Engineer: Let's start with what stands out on this target: an arginine on one strand that both chains of the starting antibody reach. Which protein is it, and what are we comparing?

Analyst: The target is the large ribosomal subunit protein bL21 from Chloroflexota, and the binder is an antibody Fv. Every structure and every outcome here is computed; nobody has measured binding.

Engineer: Here are the sequences. Residues are numbered sequentially along each chain.

Target sequence: MHYAIIQSGGKQYKAIPGDVIDVDHLPDKEGKNITLKQVLLVANDDEILVGTPTVKGASVKAKVLEHYRGRKILVFKYIPRENYRRRKGHRQTYTRLQINKITVKSKE

Starting design, heavy and light: VH: EVQLLESGGGLVQPGGSLRLSCAASGFTFSDYGMGWVRQAPGKGLEWVSSILRSGGNTYYADSVKGRFTISRDNSKNTLYLQMNSLRAEDTAVYYCAKIESFPGRLYFDYWGQGTLVTVSS VL: DIQMTQSPSSLSASVGDRVTITCRASQYINDRLNWYQQKPGKAPKLLIYSASSLYSGVPSRFSGSGSGTDFTLTISSLQPEDFATYYCQQSRGYQFTFGQGTKVEIK

The predicted pose of the binder on its target:
């Protein structure tokens, strides 16, 4: 099994080559190929490289497929003093990534 | 409330062309990816093509690559499938389907009722 | 290319029976597997997404399990409206793949 654990926006994601994942919004334009370097772990069958905190020389190549907003979430919260505005729904913004490959550069 | 209506099916000769349309309503069309799934008579479902919401990213089954082109017009809430160089094995009901996406998940949540394409001499 | 294999291809069962359908992926797909139900002459409808999550409005007698490559759809107590064909579908990416289907017939 070949995968990496990456960190993006304070969250962790499992990256499998060929898979599509949704992460918190990234600034890169749709269609752009990007390199994710915050790799916390790389697994390749029985071999596991654990980062301290990141795996040196590891990266994940991905393509930005889309930016989109998720479902509206109503926040039920007491609003102190007075209600200037209606409570707004919150829609989290996401970036959809196609995971292309995991690269681990050996130090020689 | 979500409605998908396919049209453009019919009888066509091998080697011919046909264009399918899918009219969408009841949701914000430009927020969602769309797909075509076909089913030959008496057979199972076969995914044909997917298009992401902007129309820039498209995906095709190997069986249709180079012959079929998926497209969308977000101003008309319409999905299209241009089918060229048709073969007998393309005979099927073609479904239009909406792709719902949430973090870490993708599925077809709404389907049209399909349009029949028959390719025969 | 990820191939999906369902077993069995068909089965006969009575109302009240527990029915189990399996689906195997040719590659690791994590939990990226959906189940659909299709009745004759009708479009498919979604039952289970992400291997085990029940879609809104689907009766609780339907459940899904599995991860990686081996997945199961279970109907705990078969009802008359459950006689249909069931399809698994991998959704690891936008190049979806369906299993060949499992027809559930009245005994």
């Amino acid at each position: 099994m070949h995968y990496a654990i990456i960190q993006s926006g304070g969250k962790q994601y499992k990256a499998i080559p060929g898979d599509v994942i949704d992460v918190d919004h990234l600034p890169d334009k749709e269609g752009k190929n990007i390199t994710l370097k915050q790799v916390l772990l790389v697994a390749n069958d029985d071999e596991i490289l654990v980062g301290t905190p990141t795996v040196k020389g590891a990266s994940v190549k991905a393509k930005v497929l889309e930016h989109y907003r998720g479902r509206k979430i109503l926040v039920f919260k007491y609003i102190p003093r007075e209600n200037y505005r209606r409570r707004k729904g919150h829609r989290q913004t996401y970036t959809r990534l196609q995971i292309n490959k995991i690269t681990v550069k050996s130090k020689e | 409330e979500v409605q998908l209506l396919e049209s453009g099916g019919g009888l066509v000769q091998p080697g011919g062309s046909l264009r399918l349309s899918c009219a969408a309503s009841g949701f914000t069309f430009s927020d969602y990816g769309m797909g075509w799934v076909r089913q030959a008579p008496g057979k199972g479902l076969e995914w044909v093509s997917s298009i992401l919401r902007s129309g820039g990213n498209t995906y095709y089954a190997d069986s249709v690559k180079g012959r079929f082109t998926i497209s969308r017009d977000n101003s008309k809430n319409t999905l299209y499938l241009q089918m060229n160089s048709l073969r007998a094995e393309d005979t099927a009901v073609y479904y239009c389907a909406k792709i719902e996406s949430f973090p870490g998940r993708l599925y077809f949540d709404y389907w049209g009722q399909g349009t029949l394409v028959t390719v025969s001499s | 290319d990820i191939q999906m294999t369902q077993s069995p291809s068909s089965l006969s069962a009575s109302v009240g029976d527990r029915v189990t359908i399996t689906c195997r992926a040719s590659q690791y797909i994590n939990d990226r597997l959906n189940w659909y139900q299709q009745k004759p002459g009708k479009a498919p409808k979604l039952l289970i997404y992400s291997a085990s999550s029940l879609y809104s409005g689907v009766p609780s007698r339907f459940s899904g399990s599995g991860s990686g490559t081996d997945f199961t759809l279970t109907i705990s107590s078969l009802q008359p409206e459950d006689f249909a064909t069931y399809y698994c579908q991998q959704s690891r990416g936008y190049q979806f793949t369906f299993g060949q289907g499992t027809k559930v017939e009245i005994k």

That arginine is target R96. What surrounds it?

Analyst: Heavy S101 and light Y94 both hydrogen-bond to it in the starting model. Nearby, target L65 and E66 face heavy CDR-H2, target G70 and R71 lie near CDR-H3, and target D19 faces the light chain. The starting design is our first reference.

Engineer: Round one is light R32F, in CDR-L1. How does phenylalanine do there?

Analyst: The substitution is predicted to weaken binding, so the reference stays. Arginine forms a salt bridge with target D19 and hydrogen-bonds to the backbone of V20. Phenylalanine has no confidently placed contact. The likely reason is charge: an aromatic ring cannot pair with an aspartate as arginine does.

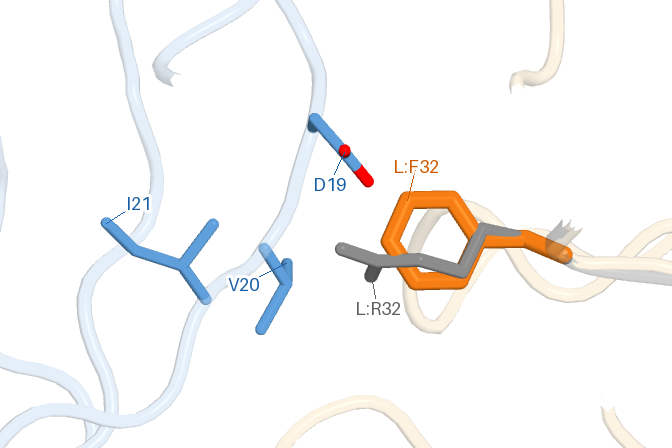
Light R32F, with the old side chain in gray, the new one in orange and target residues D19, V20 and I21 in blue, the variant laid onto the earlier design's pose. Each close-up shows one of several predicted models, with close polar atoms joined by dashes; only those that persist from model to model count as bonds in the text.

Engineer: Round two makes two light-chain substitutions together, Y28H in CDR-L1 and G93R in CDR-L3. What happens?

Analyst: The pair is computed to be unfavorable, and the reference is unchanged. Y28 packs against target M1 and I16, while G93 only grazes V20. Neither replacement settles into a reliable position. Histidine is smaller and more polar than tyrosine, which may suit M1 and I16 less well, but the two changes arrive together, so the loss can't be assigned to either.

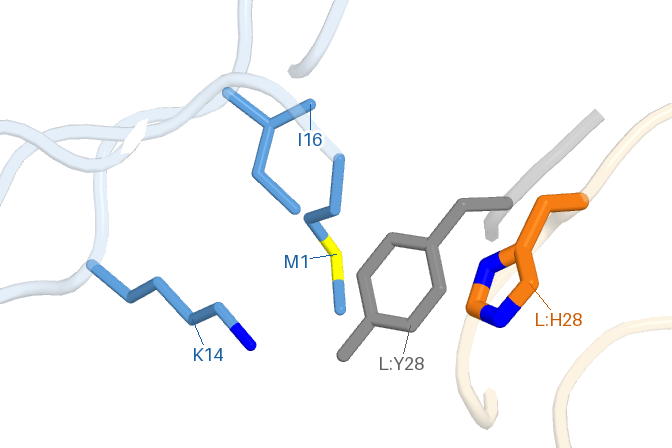
Light Y28H, shown with target residues M1, K14 and I16.

Engineer: Round three returns to light position 32, this time with R32K. Does lysine behave differently from phenylalanine?

Analyst: Yes, it is predicted to strengthen binding, and light K32 enters the reference. The contacts are less tidy than the result. K32 shows no lasting target contact in this model, but light R92 now forms a salt bridge with target D19, while heavy S101 loses its hydrogen bond to R96. Lysine keeps the positive charge that phenylalanine lacks, which may be why it suits this acidic spot. Why it surpasses arginine is not clear from the contacts.

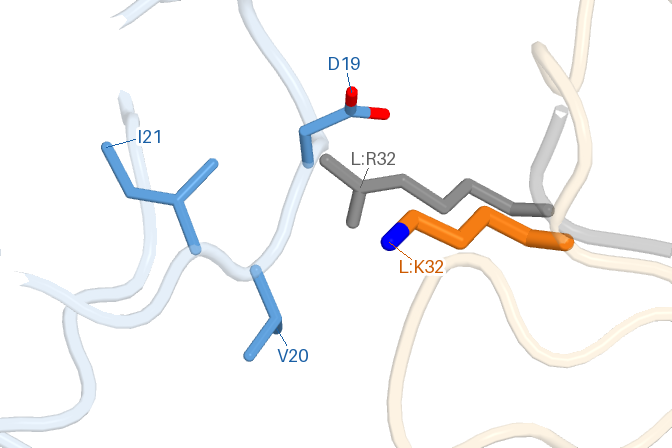
Light R32K, shown with target residues D19, V20 and I21.

Engineer: Round four is heavy F102H, in CDR-H3. What does histidine do beside the target's G70?

Analyst: It is predicted to be tolerated, with no real change, so F102 stays in the reference. Phenylalanine packs on G70. Histidine packs on both G70 and R71, and its backbone hydrogen-bonds to R96. Heavy N57 also gains a hydrogen bond to the backbone of L65, but light R92 loses its salt bridge with D19. Those gains and losses may roughly cancel.

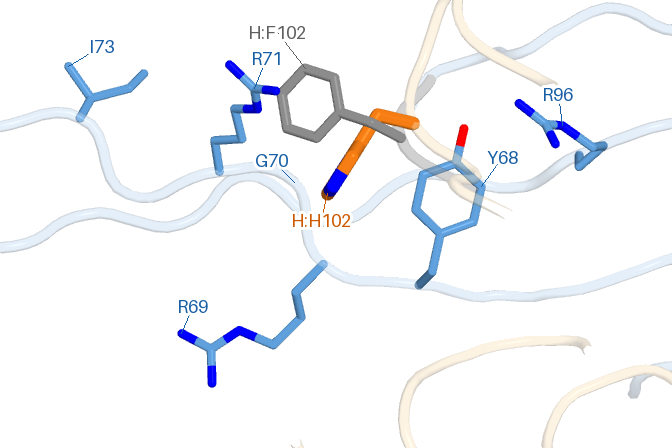
Heavy F102H, shown with target residues Y68, R69, G70, R71, I73 and R96.

Engineer: Round five pairs two heavy substitutions, L52E in CDR-H2 and P103Q in CDR-H3. How do they fare?

Analyst: Predicted affinity falls sharply, and neither is kept. L52 packs on target L65 and E66, and P103 packs on D22 and Y94. Both new side chains lack a confident placement. A glutamate facing target E66 would put like charges together, a plausible part of the problem, but this round alone can't divide the blame.

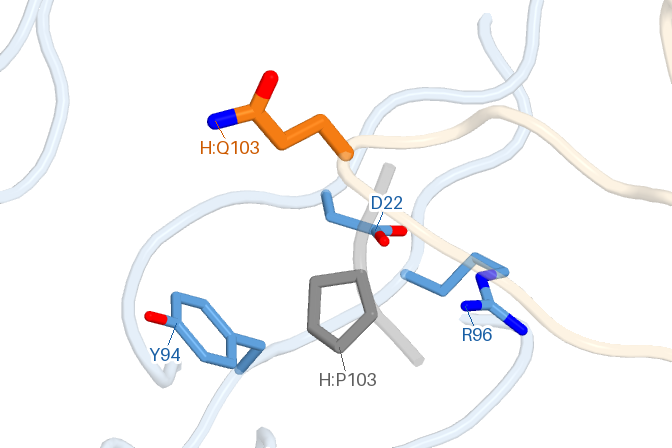
Heavy P103Q, shown with target residues D22, Y94 and R96.

Engineer: Round six changes heavy position 52 alone, with L52A. Is a small side chain enough?

Analyst: No, it is inferior by the score, though the drop is less severe than for the previous pair. Leucine's packing on target L65 and E66 gives way to no dependable contact. Alanine is still nonpolar but much smaller, so lost hydrophobic surface is the likely reason. The reference keeps L52.

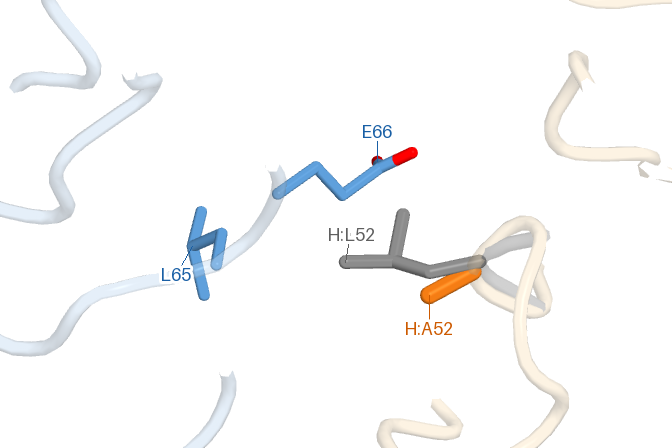
Heavy L52A, shown with target residues L65 and E66, the variant laid onto the earlier design's pose.

Engineer: Round seven isolates the other position with heavy P103R. Target D22 is acidic, so what does an arginine do?

Analyst: It is predicted to be damaging, and P103 remains. Proline packs on target D22 and Y94, whereas the arginine has no trustworthy position and no salt bridge with D22 appears. Having an acid nearby is evidently not enough in the model. The contacts show what is lost but not why arginine fails to replace it.

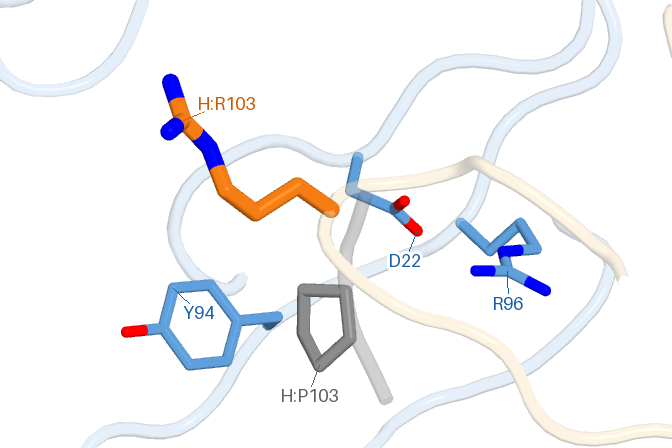
Heavy P103R, shown with target residues D22, Y94 and R96, the variant laid onto the earlier design's pose.

Engineer: Round eight is heavy F102Y, which keeps a ring and adds a hydroxyl. What is the result?

Analyst: Predicted affinity neither rises nor falls appreciably, so F102 stays. Tyrosine packs on target G70 and R71, its backbone hydrogen-bonds to R96, and heavy N57 bonds to the backbone of L65. Those extra contacts bring no predicted gain, and the model doesn't explain why. It does suggest that an aromatic ring is acceptable here with or without the hydroxyl.

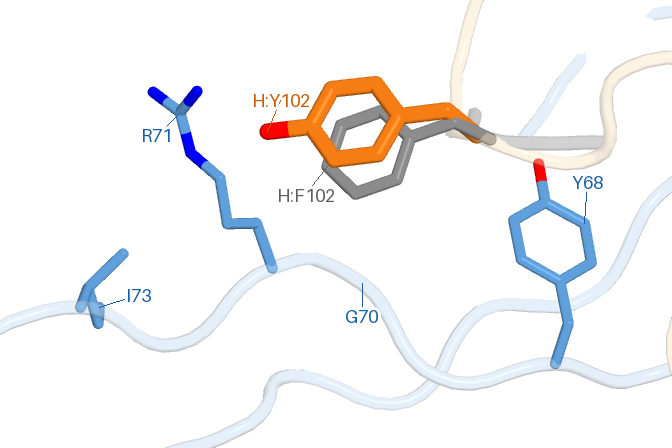
Heavy F102Y, shown with target residues Y68, G70, R71 and I73.

Engineer: Round nine combines heavy R105P in CDR-H3 with light R92S in CDR-L3. What do two lost arginines do?

Analyst: Together they are predicted to be highly advantageous, and both join the reference. This happens despite lost contacts. The backbone of heavy R105 had bonded to target R96, and P105 has no lasting contact. Light R92 had packed on G18 and D19, paired with D19 and bonded to V20 through its backbone; S92 keeps only a hydrogen bond to D19. Elsewhere, heavy Y32 gains a hydrogen bond to R71, and heavy N57 one to the backbone of L65. Heavy R53 loses its bond to the backbone of H67 and now lies near R96, a like charge. Less positive charge facing a site rich in arginine and lysine may help, but the pair isn't separated.

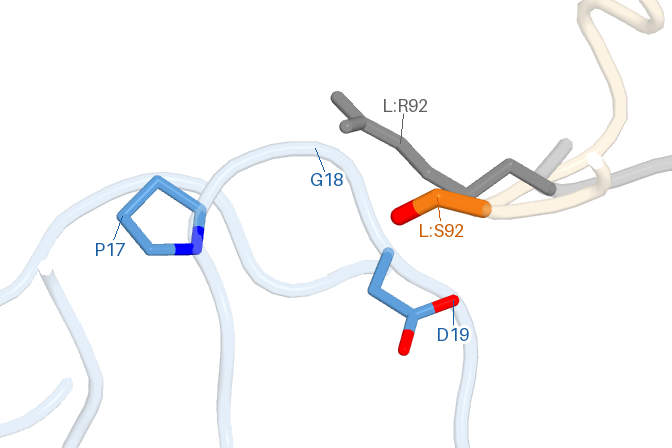
Light R92S, shown with target residues P17, G18 and D19.

Engineer: Round ten puts arginine back with light S92R and adds heavy L52I. Where does that leave the design?

Analyst: Far behind the reference, which is kept: the pair is predicted to weaken binding greatly. Heavy I52 still packs on target E66 but no longer on L65. Light R92 packs on G18 without recovering its salt bridge with D19. The whole pose shifts, too. Light Y94 picks up contacts with E66, while heavy R53 loses its packing there, heavy Y59 its hydrogen bond to Q98 and light Y28 its packing on Y3. With so much moving, neither substitution can be singled out.

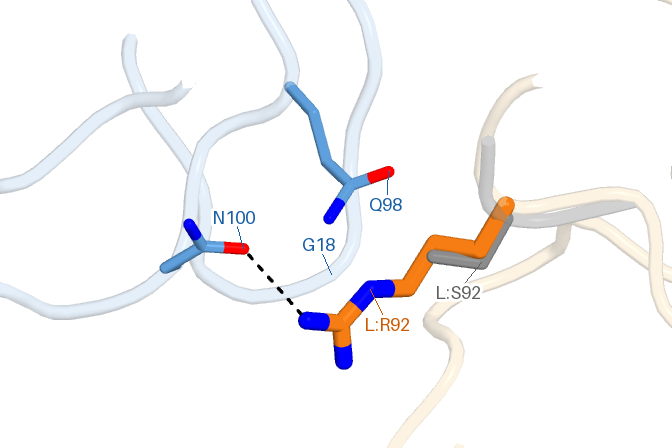
Light S92R, shown with target residues G18, Q98 and N100, the old binder laid onto the new pose.

Engineer: Round eleven repeats heavy F102H, now in the changed reference. Is the answer the same?

Analyst: It isn't. This time histidine is predicted to be severely damaging, and F102 stays. Phenylalanine now packs on both target G70 and R71, and histidine has no confident placement. Histidine is more polar and can carry a positive charge, a poor match for R71, yet it was tolerated earlier. Its effect therefore depends on the surrounding design.

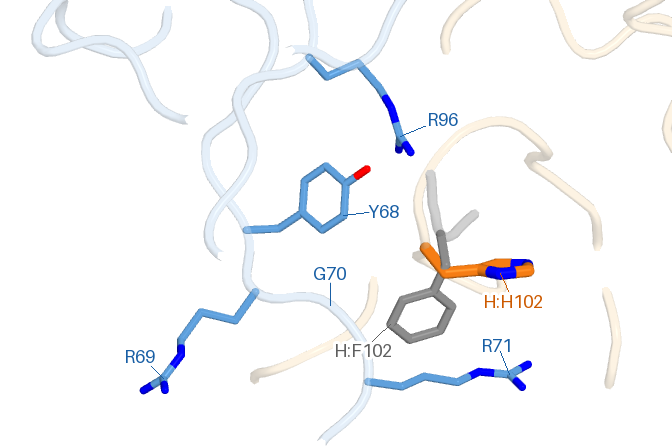
Heavy F102H in the later reference, shown with target residues Y68, R69, G70, R71 and R96.

Engineer: Round twelve is heavy Y59F in CDR-H2, which removes a single hydroxyl. What does that cost or gain?

Analyst: It is computed to be favorable, and F59 is carried forward. Tyrosine hydrogen-bonds to target Q98; phenylalanine gives that up and packs on L65 instead. Light Y94 also begins to pack on L65. The likely reason is that a purely hydrophobic ring suits the leucine better than the polar contact did.

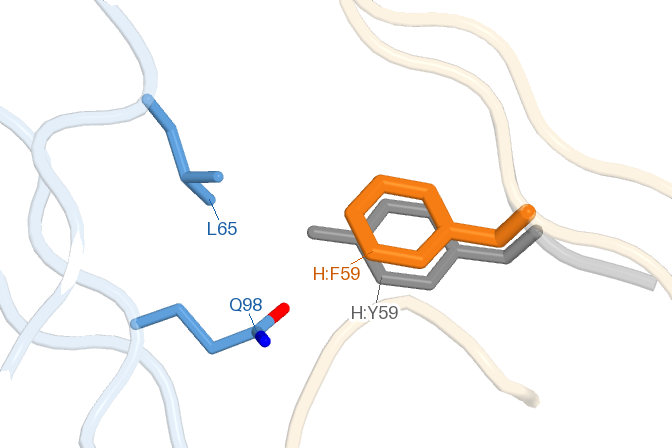
Heavy Y59F, shown with target residues L65 and Q98.

Engineer: Round thirteen is heavy S101G, in CDR-H3 next to target R96. Does removing the side chain matter?

Analyst: A great deal: predicted affinity falls steeply, and S101 stays. The serine touches R96 through its backbone, so glycine could in principle do the same, but no confident contact remains. Glycine's greater flexibility may make the loop harder to hold in place.

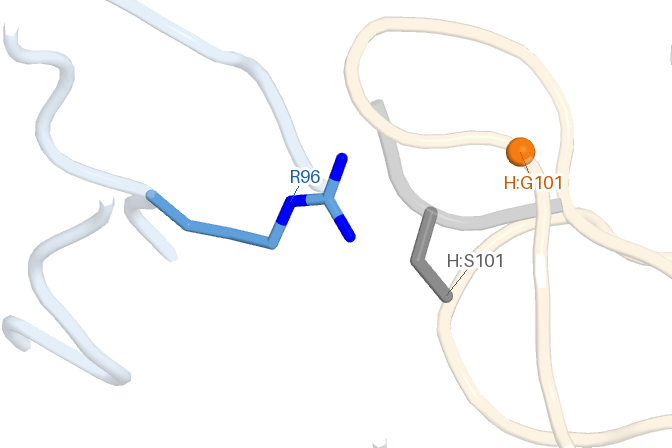
Heavy S101G, shown with target residue R96.

Engineer: Round fourteen goes larger at the same position, with heavy S101Q. What does the model say?

Analyst: The substitution is predicted to weaken binding, and S101 is retained. Glutamine keeps the backbone bond to target R96 and adds packing on Y68. However, heavy E100 loses its salt bridge with R71, and light N30 its packing on K14. Heavy R53 also moves out of its close approach to R96. The bulkier side chain may disturb its neighbors.

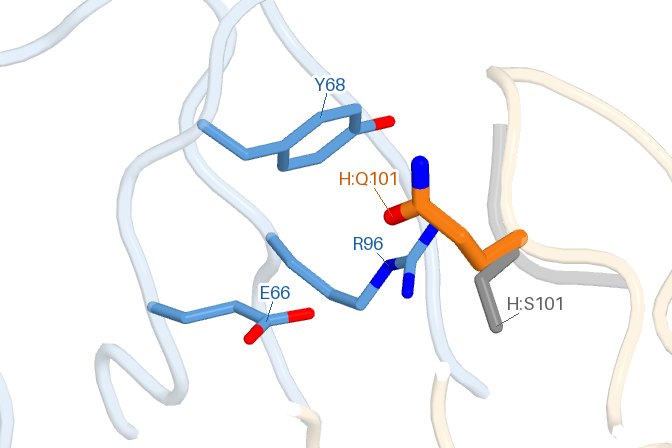
Heavy S101Q, shown with target residues E66, Y68 and R96.

Engineer: Round fifteen is heavy S101D, which places an acid beside target R96. Does the opposite charge help?

Analyst: It is predicted to be damaging, even though D101 keeps the backbone bond and adds a salt bridge with R96. The reference still has S101. The only listed loss is light N30's packing on K14, which hardly accounts for the result.

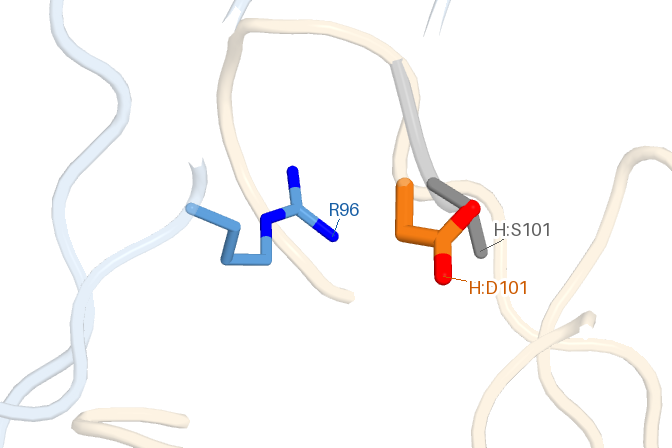
Heavy S101D, shown with target residue R96.

Engineer: So which design stands at the end, and how does it compare with the start?

Analyst: The reference from round twelve, carrying heavy Y59F and R105P with light R32K and R92S. It is predicted to be far superior to the starting design.

Final design, heavy and light: VH: EVQLLESGGGLVQPGGSLRLSCAASGFTFSDYGMGWVRQAPGKGLEWVSSILRSGGNTFYADSVKGRFTISRDNSKNTLYLQMNSLRAEDTAVYYCAKIESFPGPLYFDYWGQGTLVTVSS VL: DIQMTQSPSSLSASVGDRVTITCRASQYINDKLNWYQQKPGKAPKLLIYSASSLYSGVPSRFSGSGSGTDFTLTISSLQPEDFATYYCQQSSGYQFTFGQGTKVEIK

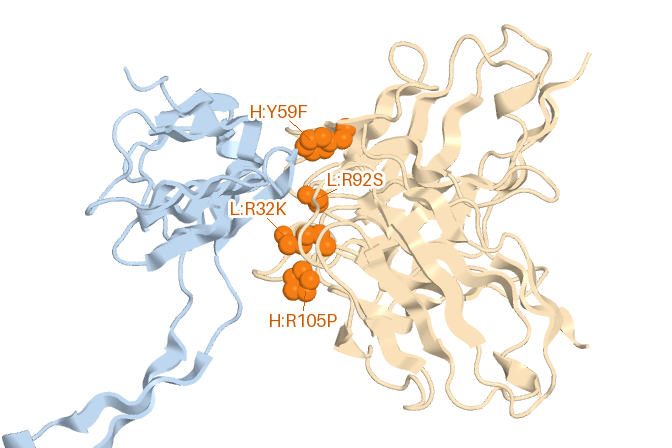
The whole final complex, with the target in pale blue, the binder in pale orange and the side chains that differ from the start as orange spheres.

Engineer: What does this target want from a binder?

Analyst: The predictions favor a hydrophobic patch from heavy CDR-H2 against target L65 and E66. Leucine is the best choice seen at heavy 52: alanine is worse alone, and glutamate and isoleucine appear only in pairs that do far worse. Phenylalanine is preferred at heavy 59.

In CDR-H3, serine is favored at 101, where its backbone meets R96. Glycine, glutamine and aspartate all lose ground, so even a new salt bridge is no guarantee. An aromatic ring is the safer choice at 102, with tyrosine tolerated in the one setting tried and histidine dependent on context. Proline is favored at 103 over arginine; glutamine was tried only alongside L52E.

On the light chain, position 32 wants a positive charge near D19, and lysine outranks arginine. In the final model, K32 does form that salt bridge. Serine at light 92 and proline at heavy 105 belong to the best design, but their separate contributions are unknown. Light Y28 packs on M1, Y3 and I16, and light Y94 reaches L65 and R96. Both look worth keeping, though Y28 was changed only in a pair and Y94 was never tested.

What to avoid, on these predictions, is shrinking the hydrophobic contact at heavy 52, or adding charge simply because an opposite charge lies nearby.